# Mutating a nanobody against a RelE/ParE family toxin

The target is a toxin-antitoxin system toxin of the RelE/ParE family, from an unclassified Rhizobium.

Target sequence: MKLAVKPAARDDMLLQLSYLAERGGEELGLRFLHAAEQSFVRLLEYPNSGTPTTFGNSKLAGIRSWPVPGFEDIRAYYTVENGSVTILRVLHGRRNVVGILGGN

Starting nanobody, numbered sequentially along the chain: QVQLVESGGRLVQTGGSLRLSCAASGDSISKYDMGWFRQAPGKEREFVAAIFAKLGITYYADSVAGRFTISRDNAKNTVALQMNSLKPEDTAIYYCAAIGRKYRGSEYSYWGQGTQVTVSS

The predicted pose of the binder on its target:
Amino acid sequence: MKLAVKPAARDDMLLQLSYLAERGGEELGLRFLHAAEQSFVRLLEYPNSGTPTTFGNSKLAGIRSWPVPGFEDIRAYYTVENGSVTILRVLHGRRNVVGILGGN
Amino acid sequence: QVQLVESGGRLVQTGGSLRLSCAASGDSISKYDMGWFRQAPGKEREFVAAIFAKLGITYYADSVAGRFTISRDNAKNTVALQMNSLKPEDTAIYYCAAIGRKYRGSEYSYWGQGTQVTVSS
């Protein structure tokens, strides 16, 4: 199993790090990065562990989500195809996830 | 527990290059996600770069992407930051940081004391 992290997901992680560091200090931001890596390691071992996440939209078929441990309001959205786990986005649960992932 | 000591900071000219090193002792860095942060006078500490322990994924702040490269050497127990195309805006104290698995039942972040980088015009 190979991991791919899309540029948008990398940007999402940097935004979350900055937000958390501003609110709770640099150590909180570092713990978020660590927890996100642990999520990705688990998904490489158990790719189908995430919750299917279509929101009733067929364009989102095949997308799964997984919460970041210790930061359960933040979820990684990913697909599993061709022997790769691809992290599409890392989003807070209050975001317009359907609009964001749908790319309309 | 891990202790971190940064080295390699010095005065360099704009456009120059510099390699910072972070030597770890007391534990193996293979267990830790490693990062570099920096703090310029009068500014808040900001993220520079990170390298994940297990997956080797690297992340860079937009301000340094394409110019800086983070790397780790688990055998030497070191993390490096190669800094190319340096600008006056890169002037700061650079800090090495580690975050990892629990030690004695607790999860910890560890920080070095910093090394000064000064980029002159």

All structures and changes in binding described here come from computation, not experiment.

## T58D and G100P

The nanobody's Thr58, in CDR2, makes a backbone hydrogen bond to target Arg10, while Gly100 in CDR3 grazes target His34. With T58D and G100P, predicted affinity decreases. The complex cannot be modelled reliably, so the responsible mutation is unclear.

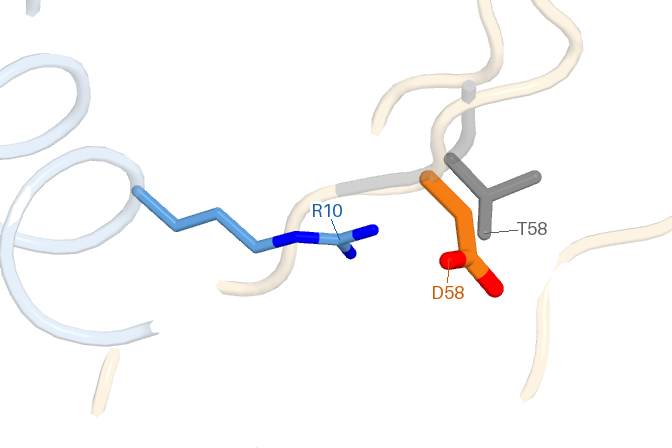
Close-up of T58D with target Arg10, showing the old side chain in gray, the new one in orange and the target in blue. The close-ups each come from a single predicted structure, whose polar contacts are dashed; the text follows the consensus of the predictions, so the two can differ.

## L55V

Leu55 in CDR2 nestles against target Glu37, Phe40, Val41 and Leu44, and its backbone bonds to Glu37. L55V scores far below the starting design. Its binding geometry is uncertain, but valine may be too short to fill this largely hydrophobic patch.

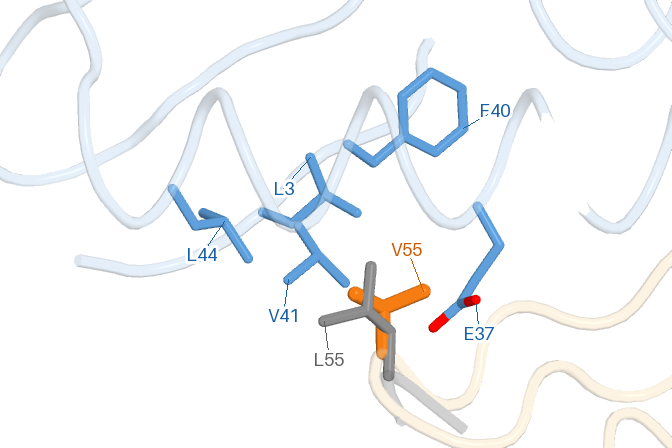
L55V with target Leu3, Glu37, Phe40, Val41 and Leu44.

## L55F and T58S

L55F alters the same leucine, and T58S changes the threonine bonded to target Arg10. The pair is predicted to bind much more weakly. No dependable structure emerges; phenylalanine might crowd the patch, though the serine could also contribute.

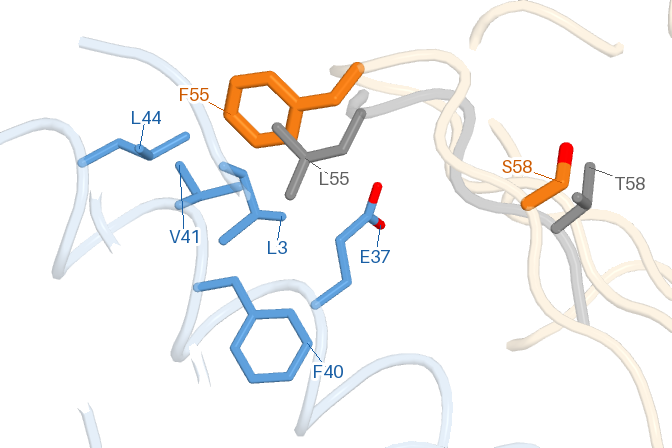
L55F and T58S with target Leu3, Glu37, Phe40, Val41 and Leu44.

## D33T and A53Y

Asp33 in CDR1 hydrogen-bonds to target His34 but lies near the like-charged Glu37, which the backbone of the nanobody's Ala53 engages. D33T with A53Y is predicted to boost binding, and both are carried forward.

Thr33 hydrogen-bonds to both target residues, while Tyr53 rests against them and keeps the backbone bond. Relief of charge repulsion and added packing are both plausible causes.

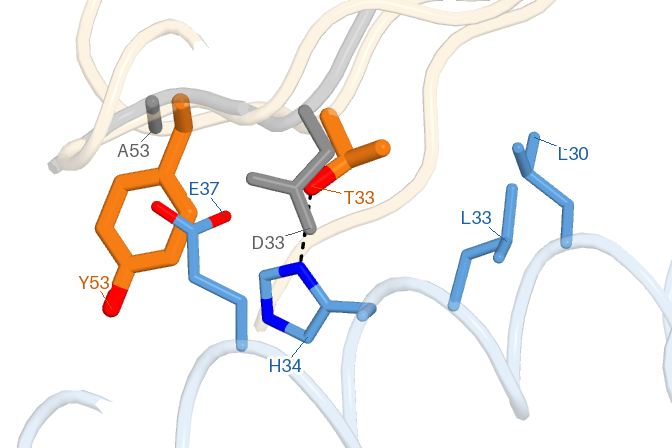
D33T and A53Y with target Leu30, Leu33, His34 and Glu37.

## G100S and R101Y

In CDR3, Gly100 only brushes target His34, and Arg101 has no lasting contact. G100S with R101Y scores below the best design so far. Tyr101 reaches His34 and Ser100 makes no stable contact, while framework Phe47 loses target Leu14. That loss, or reduced loop flexibility, may outweigh the gain.

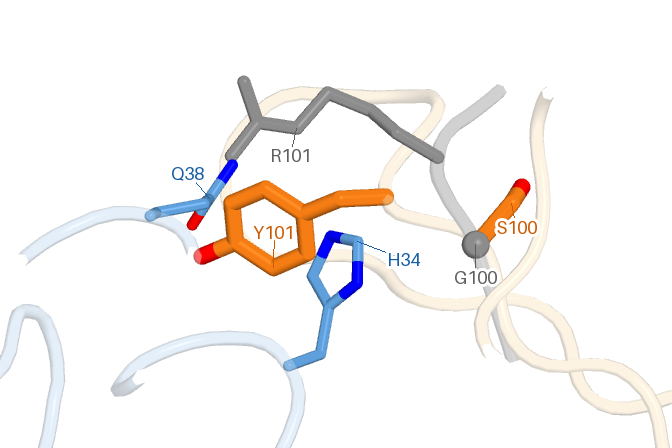
R101Y and G100S with target His34 and Gln38.

## F52G

Phe52 in CDR2 lies against target Leu33, Glu37 and Phe40. When F52G removes its side chain, predicted affinity increases greatly, making this the best design so far.

Gly52 hardly contacts the target, and Thr33 loses its bond to Glu37. However, the nanobody's Leu55 gains contact with Leu44, Ile57 reaches Phe40, and Gly56 adds a backbone bond to Glu37. The ring probably kept the rest of the loop from settling onto the target helix.

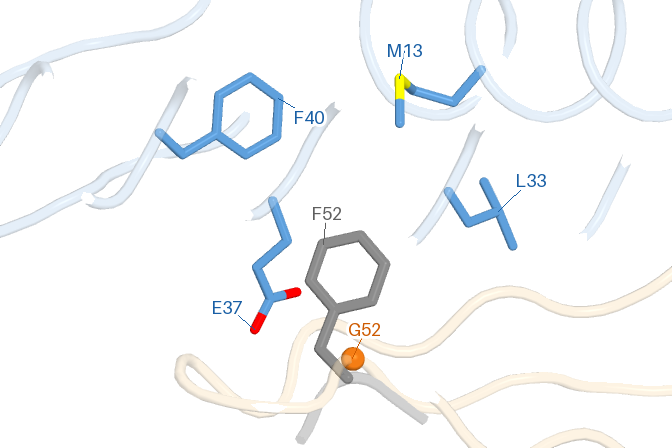
F52G with target Met13, Leu33, Glu37 and Phe40.

## Y53L and L55I

Tyr53 covers target His34, Glu37 and Gln38, and Leu55 occupies the patch around Phe40. Y53L with L55I is computed to be strongly unfavorable.

Ile55 touches only target Leu3 and Leu44, and nanobody positions 53, 55 and 56 all lose their backbone bonds to Glu37. The pair appears to dislodge the loop, although neither mutation can be blamed alone.

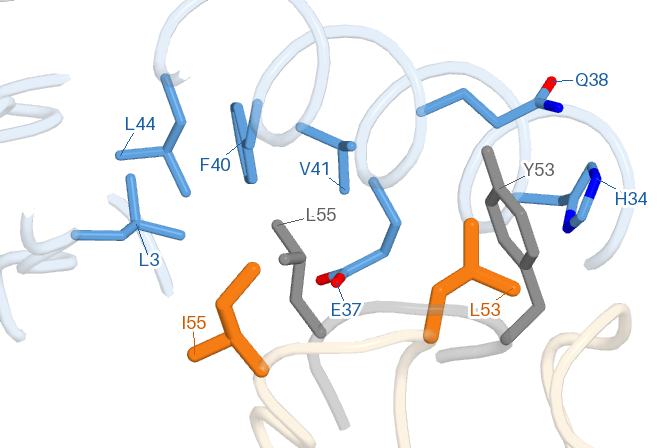
L55I and Y53L with target Leu3, His34, Glu37, Gln38, Phe40, Val41 and Leu44.

## Y59L and I99V

Tyr59 in CDR2 contacts target Met13, Leu14 and Leu33, while Ile99 in CDR3 meets Leu30 and Arg31. The mutant with Y59L and I99V is predicted to bind more tightly and becomes the best design so far.

Leu59 trades Leu14 for Leu17, and Val99 keeps the isoleucine's partners. The nanobody's Thr33 and Ile57 now reach target Leu33, and Ile57 adds a backbone bond to Glu37. One or both smaller side chains may permit a closer fit.

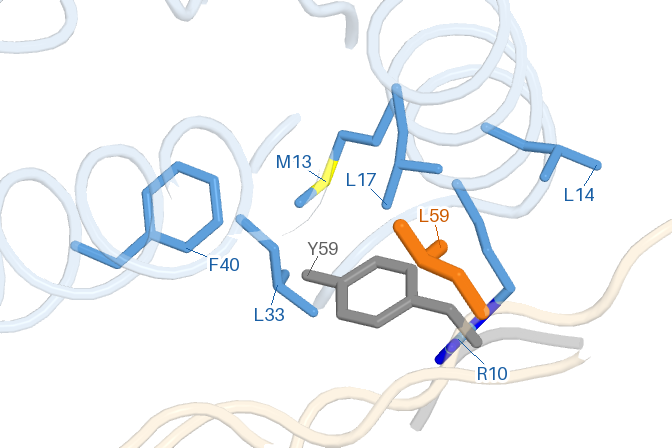
Y59L with target Arg10, Met13, Leu14, Leu17, Leu33 and Phe40.

## G35E and I57L

Gly35 in CDR1 skims target Leu30, and Ile57 sits against Leu33, Glu37 and Phe40. With G35E and I57L, predicted affinity decreases sharply.

Glu35 presses a charge against hydrophobic Leu30, while Leu57 keeps Phe40 and its backbone bond but shifts from Leu33 toward target Val5. Contacts with target Glu26 and Glu27 are also lost. The poorly placed charge or the altered shape could be responsible.

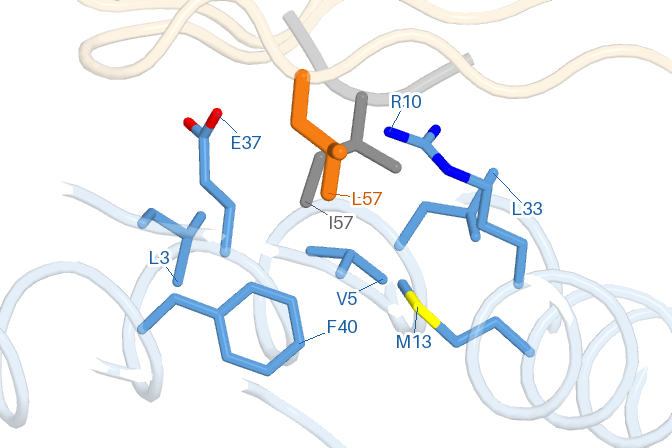
I57L with target Leu3, Val5, Arg10, Met13, Leu33, Glu37 and Phe40.

## G52M

Gly52 makes only glancing contact with target Leu33 and Glu37. G52M is predicted to diminish binding. Methionine contacts both, plus Met13, but the nanobody's Thr33 and Ile57 lose Leu33, and Ile57 loses its bond to Glu37. As with phenylalanine, bulk here seems to cost the neighbors their fit.

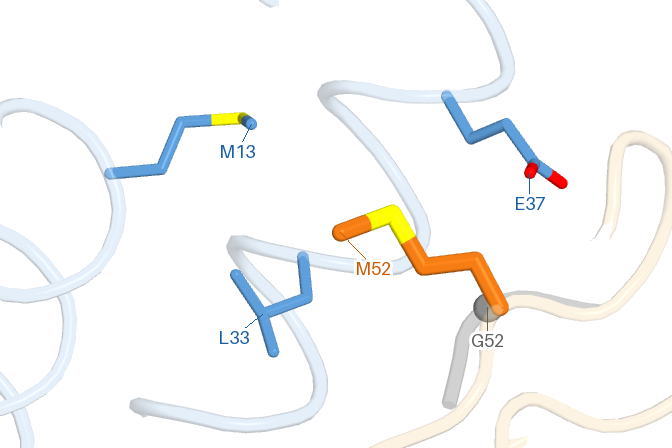
G52M with target Met13, Leu33 and Glu37.

## K31L

Lys31 in CDR1 scarcely reaches target His34. K31L scores about level with the best design so far and is not kept. Leucine is just as peripheral, which likely explains the indifference.

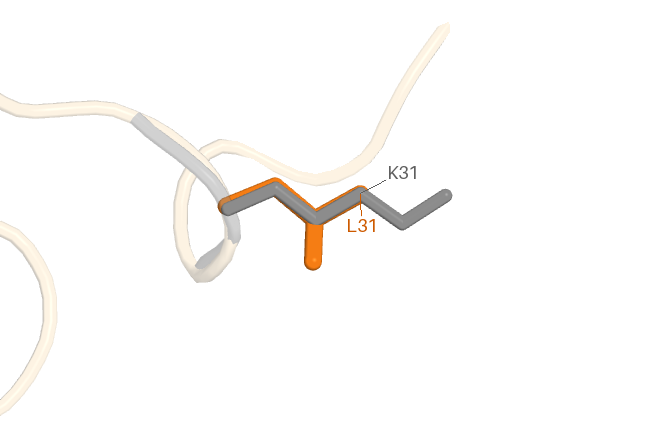
K31L, with no target residue near enough to draw.

## S109K

Ser109 in CDR3 touches and hydrogen-bonds to target Glu27. S109K leaves predicted affinity essentially unchanged and is set aside. Lysine stays against Glu27 but, despite its opposite charge, forms no salt bridge.

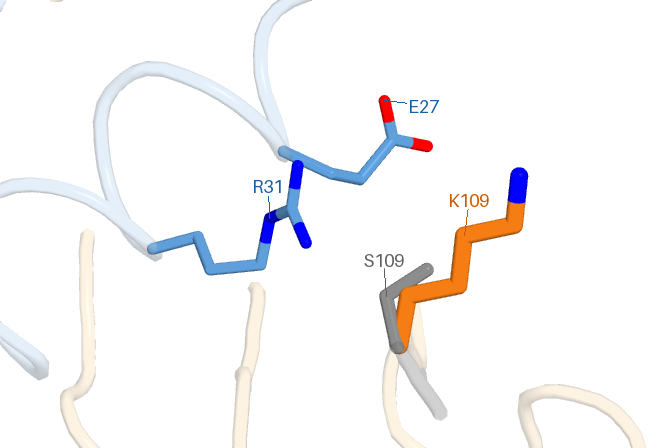
S109K with target Glu27 and Arg31.

## Y32F and E107A

Tyr32 in CDR1 grazes target His34, and Glu107 in CDR3 forms a salt bridge with Arg31. Y32F with E107A is computed to be neutral and is not adopted.

Phe32 remains marginal, and Ala107 touches Arg31 without the bridge. Framework Trp111 gains a hydrogen bond to target Glu27, which may compensate.

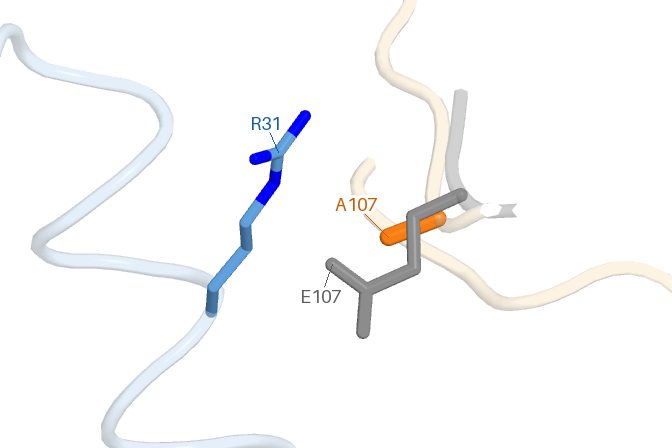
E107A with target Arg31.

## Y32S and S109P

Y32S shrinks the tyrosine near target His34, and S109P replaces the serine bonded to Glu27. The mutant is predicted to bind about as tightly as the best design so far, which stays in place. Ser32 has no persistent contact and Pro109 touches Glu27 without bonding, suggesting that the hydrogen bond adds little.

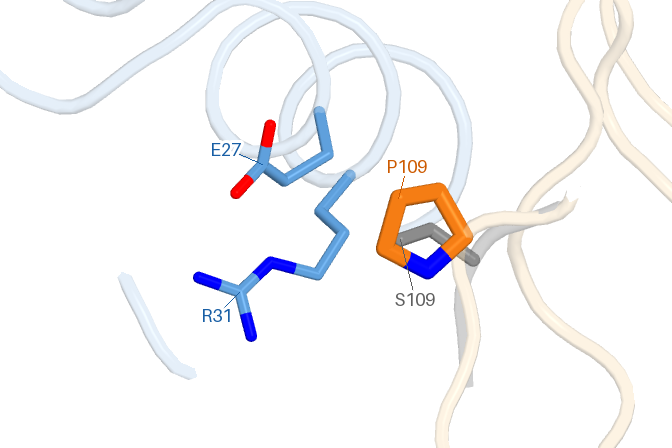
S109P with target Glu27 and Arg31.

## L55I and R101N

Leu55 fills the patch around target Phe40, while Arg101 now just brushes His34. L55I with R101N leaves predicted binding about the same, and neither is retained.

This time Ile55 keeps Glu37, Phe40, Val41 and its backbone bond, exchanging Leu44 for Leu3. Asn101 hydrogen-bonds to target His34 and Gln38. Isoleucine therefore seems tolerable in this setting, though the asparagine could mask a cost.

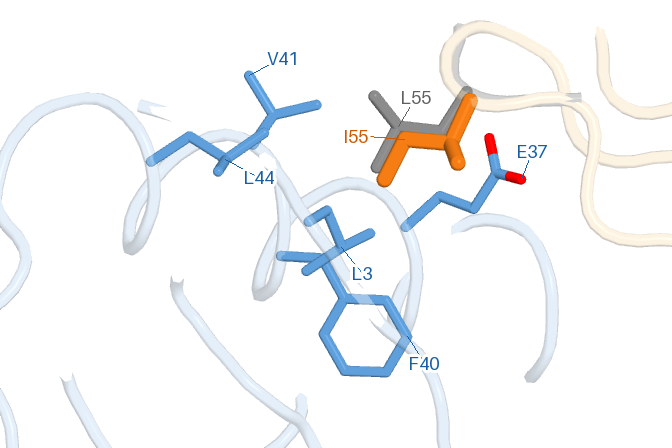
L55I with target Leu3, Glu37, Phe40, Val41 and Leu44.

## Y53A

Tyr53 lies across target His34, Glu37 and Gln38. The reversion Y53A scores about the same as the best design so far, so tyrosine stays.

Alanine gives up the ring's contacts but preserves the backbone bond to Glu37. This hints that D33T drove their earlier joint gain, although the surrounding residues have since changed.

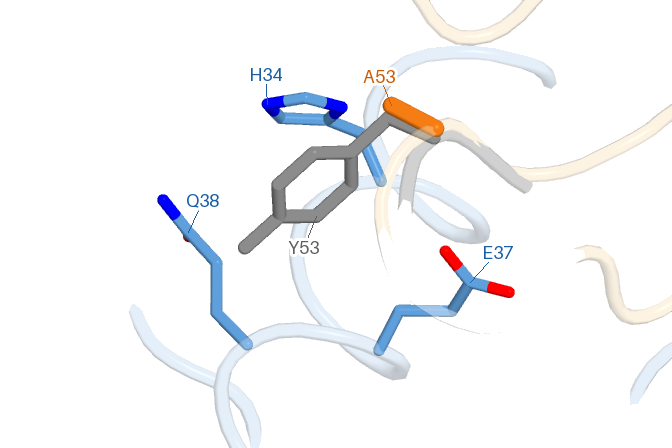
Y53A with target His34, Glu37 and Gln38.

## Y32H

Tyr32 sits at the fringe of the interface near target His34. Y32H is computed to be neutral and is left out. Histidine makes the same faint contact, consistent with a position that contributes little.

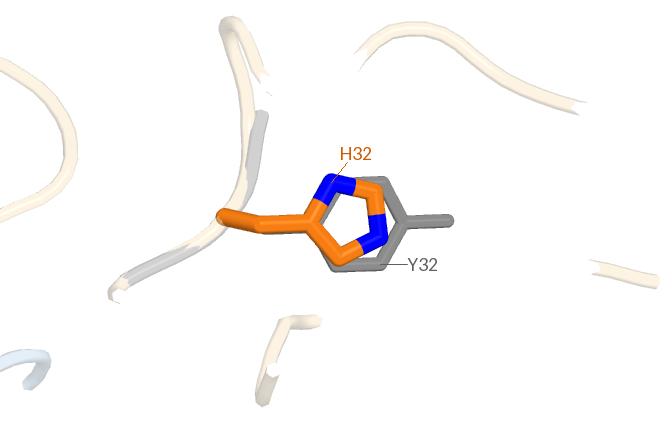
Y32H, with no target residue within drawing range.

## I51L

Ile51 in CDR2 makes minimal contact with target Leu33. With I51L, predicted affinity holds steady, and the mutation is not kept. Leucine is similarly remote, and new contacts from Ile57 to target Met13 and Leu59 to target Leu14 bring no evident benefit.

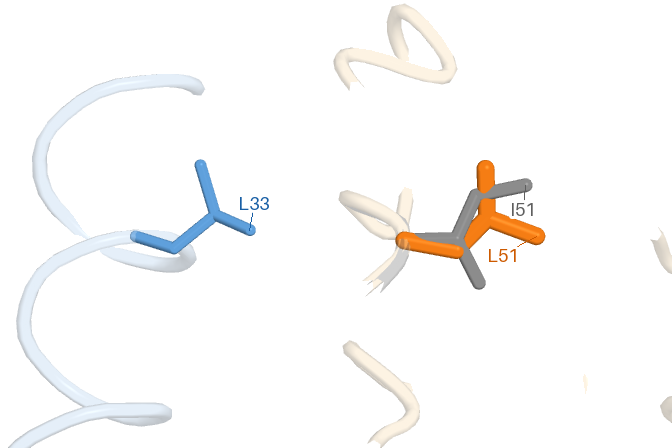
I51L with target Leu33.

## The best design overall

The best design carries D33T, F52G, A53Y, Y59L and I99V. It is predicted to bind much more tightly than the starting nanobody, with a confidently modelled interface.

Final sequence: QVQLVESGGRLVQTGGSLRLSCAASGDSISKYTMGWFRQAPGKEREFVAAIGYKLGITLYADSVAGRFTISRDNAKNTVALQMNSLKPEDTAIYYCAAVGRKYRGSEYSYWGQGTQVTVSS

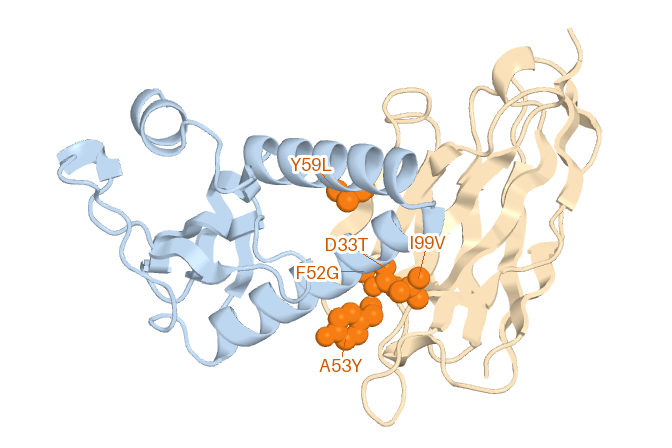
The whole final complex, with the target in pale blue, the nanobody in pale orange and the mutated side chains as orange spheres.

## What this target wants from a binder

The predictions favor a CDR2 loop that lies close against the target helix, with backbone hydrogen bonds from nanobody residues 53 to 57 converging on target Glu37. Glycine at position 52 appears to make room for this. Leu55 and Ile57 supply suitably sized aliphatic side chains around target Phe40, and a neutral threonine at 33 bonds to His34 without repelling Glu37.

Compact hydrophobic residues suit the neighboring surface, with Leu59 against target Met13, Leu17 and Leu33, and Val99 against Leu30. Framework Phe37 and Phe47 extend this packing, while Arg45 pairs with target Glu26. Nanobody positions 31, 32, 51, 107 and 109 tolerate the substitutions tried, and position 53 accepts alanine as well as tyrosine.

The predictions argue against bulk at position 52, valine at 55 and changes that pull CDR2 away from Glu37. On weaker evidence from paired mutations, they also disfavor phenylalanine at 55, an acid at 33 or 35, and replacing Thr58 or Gly100.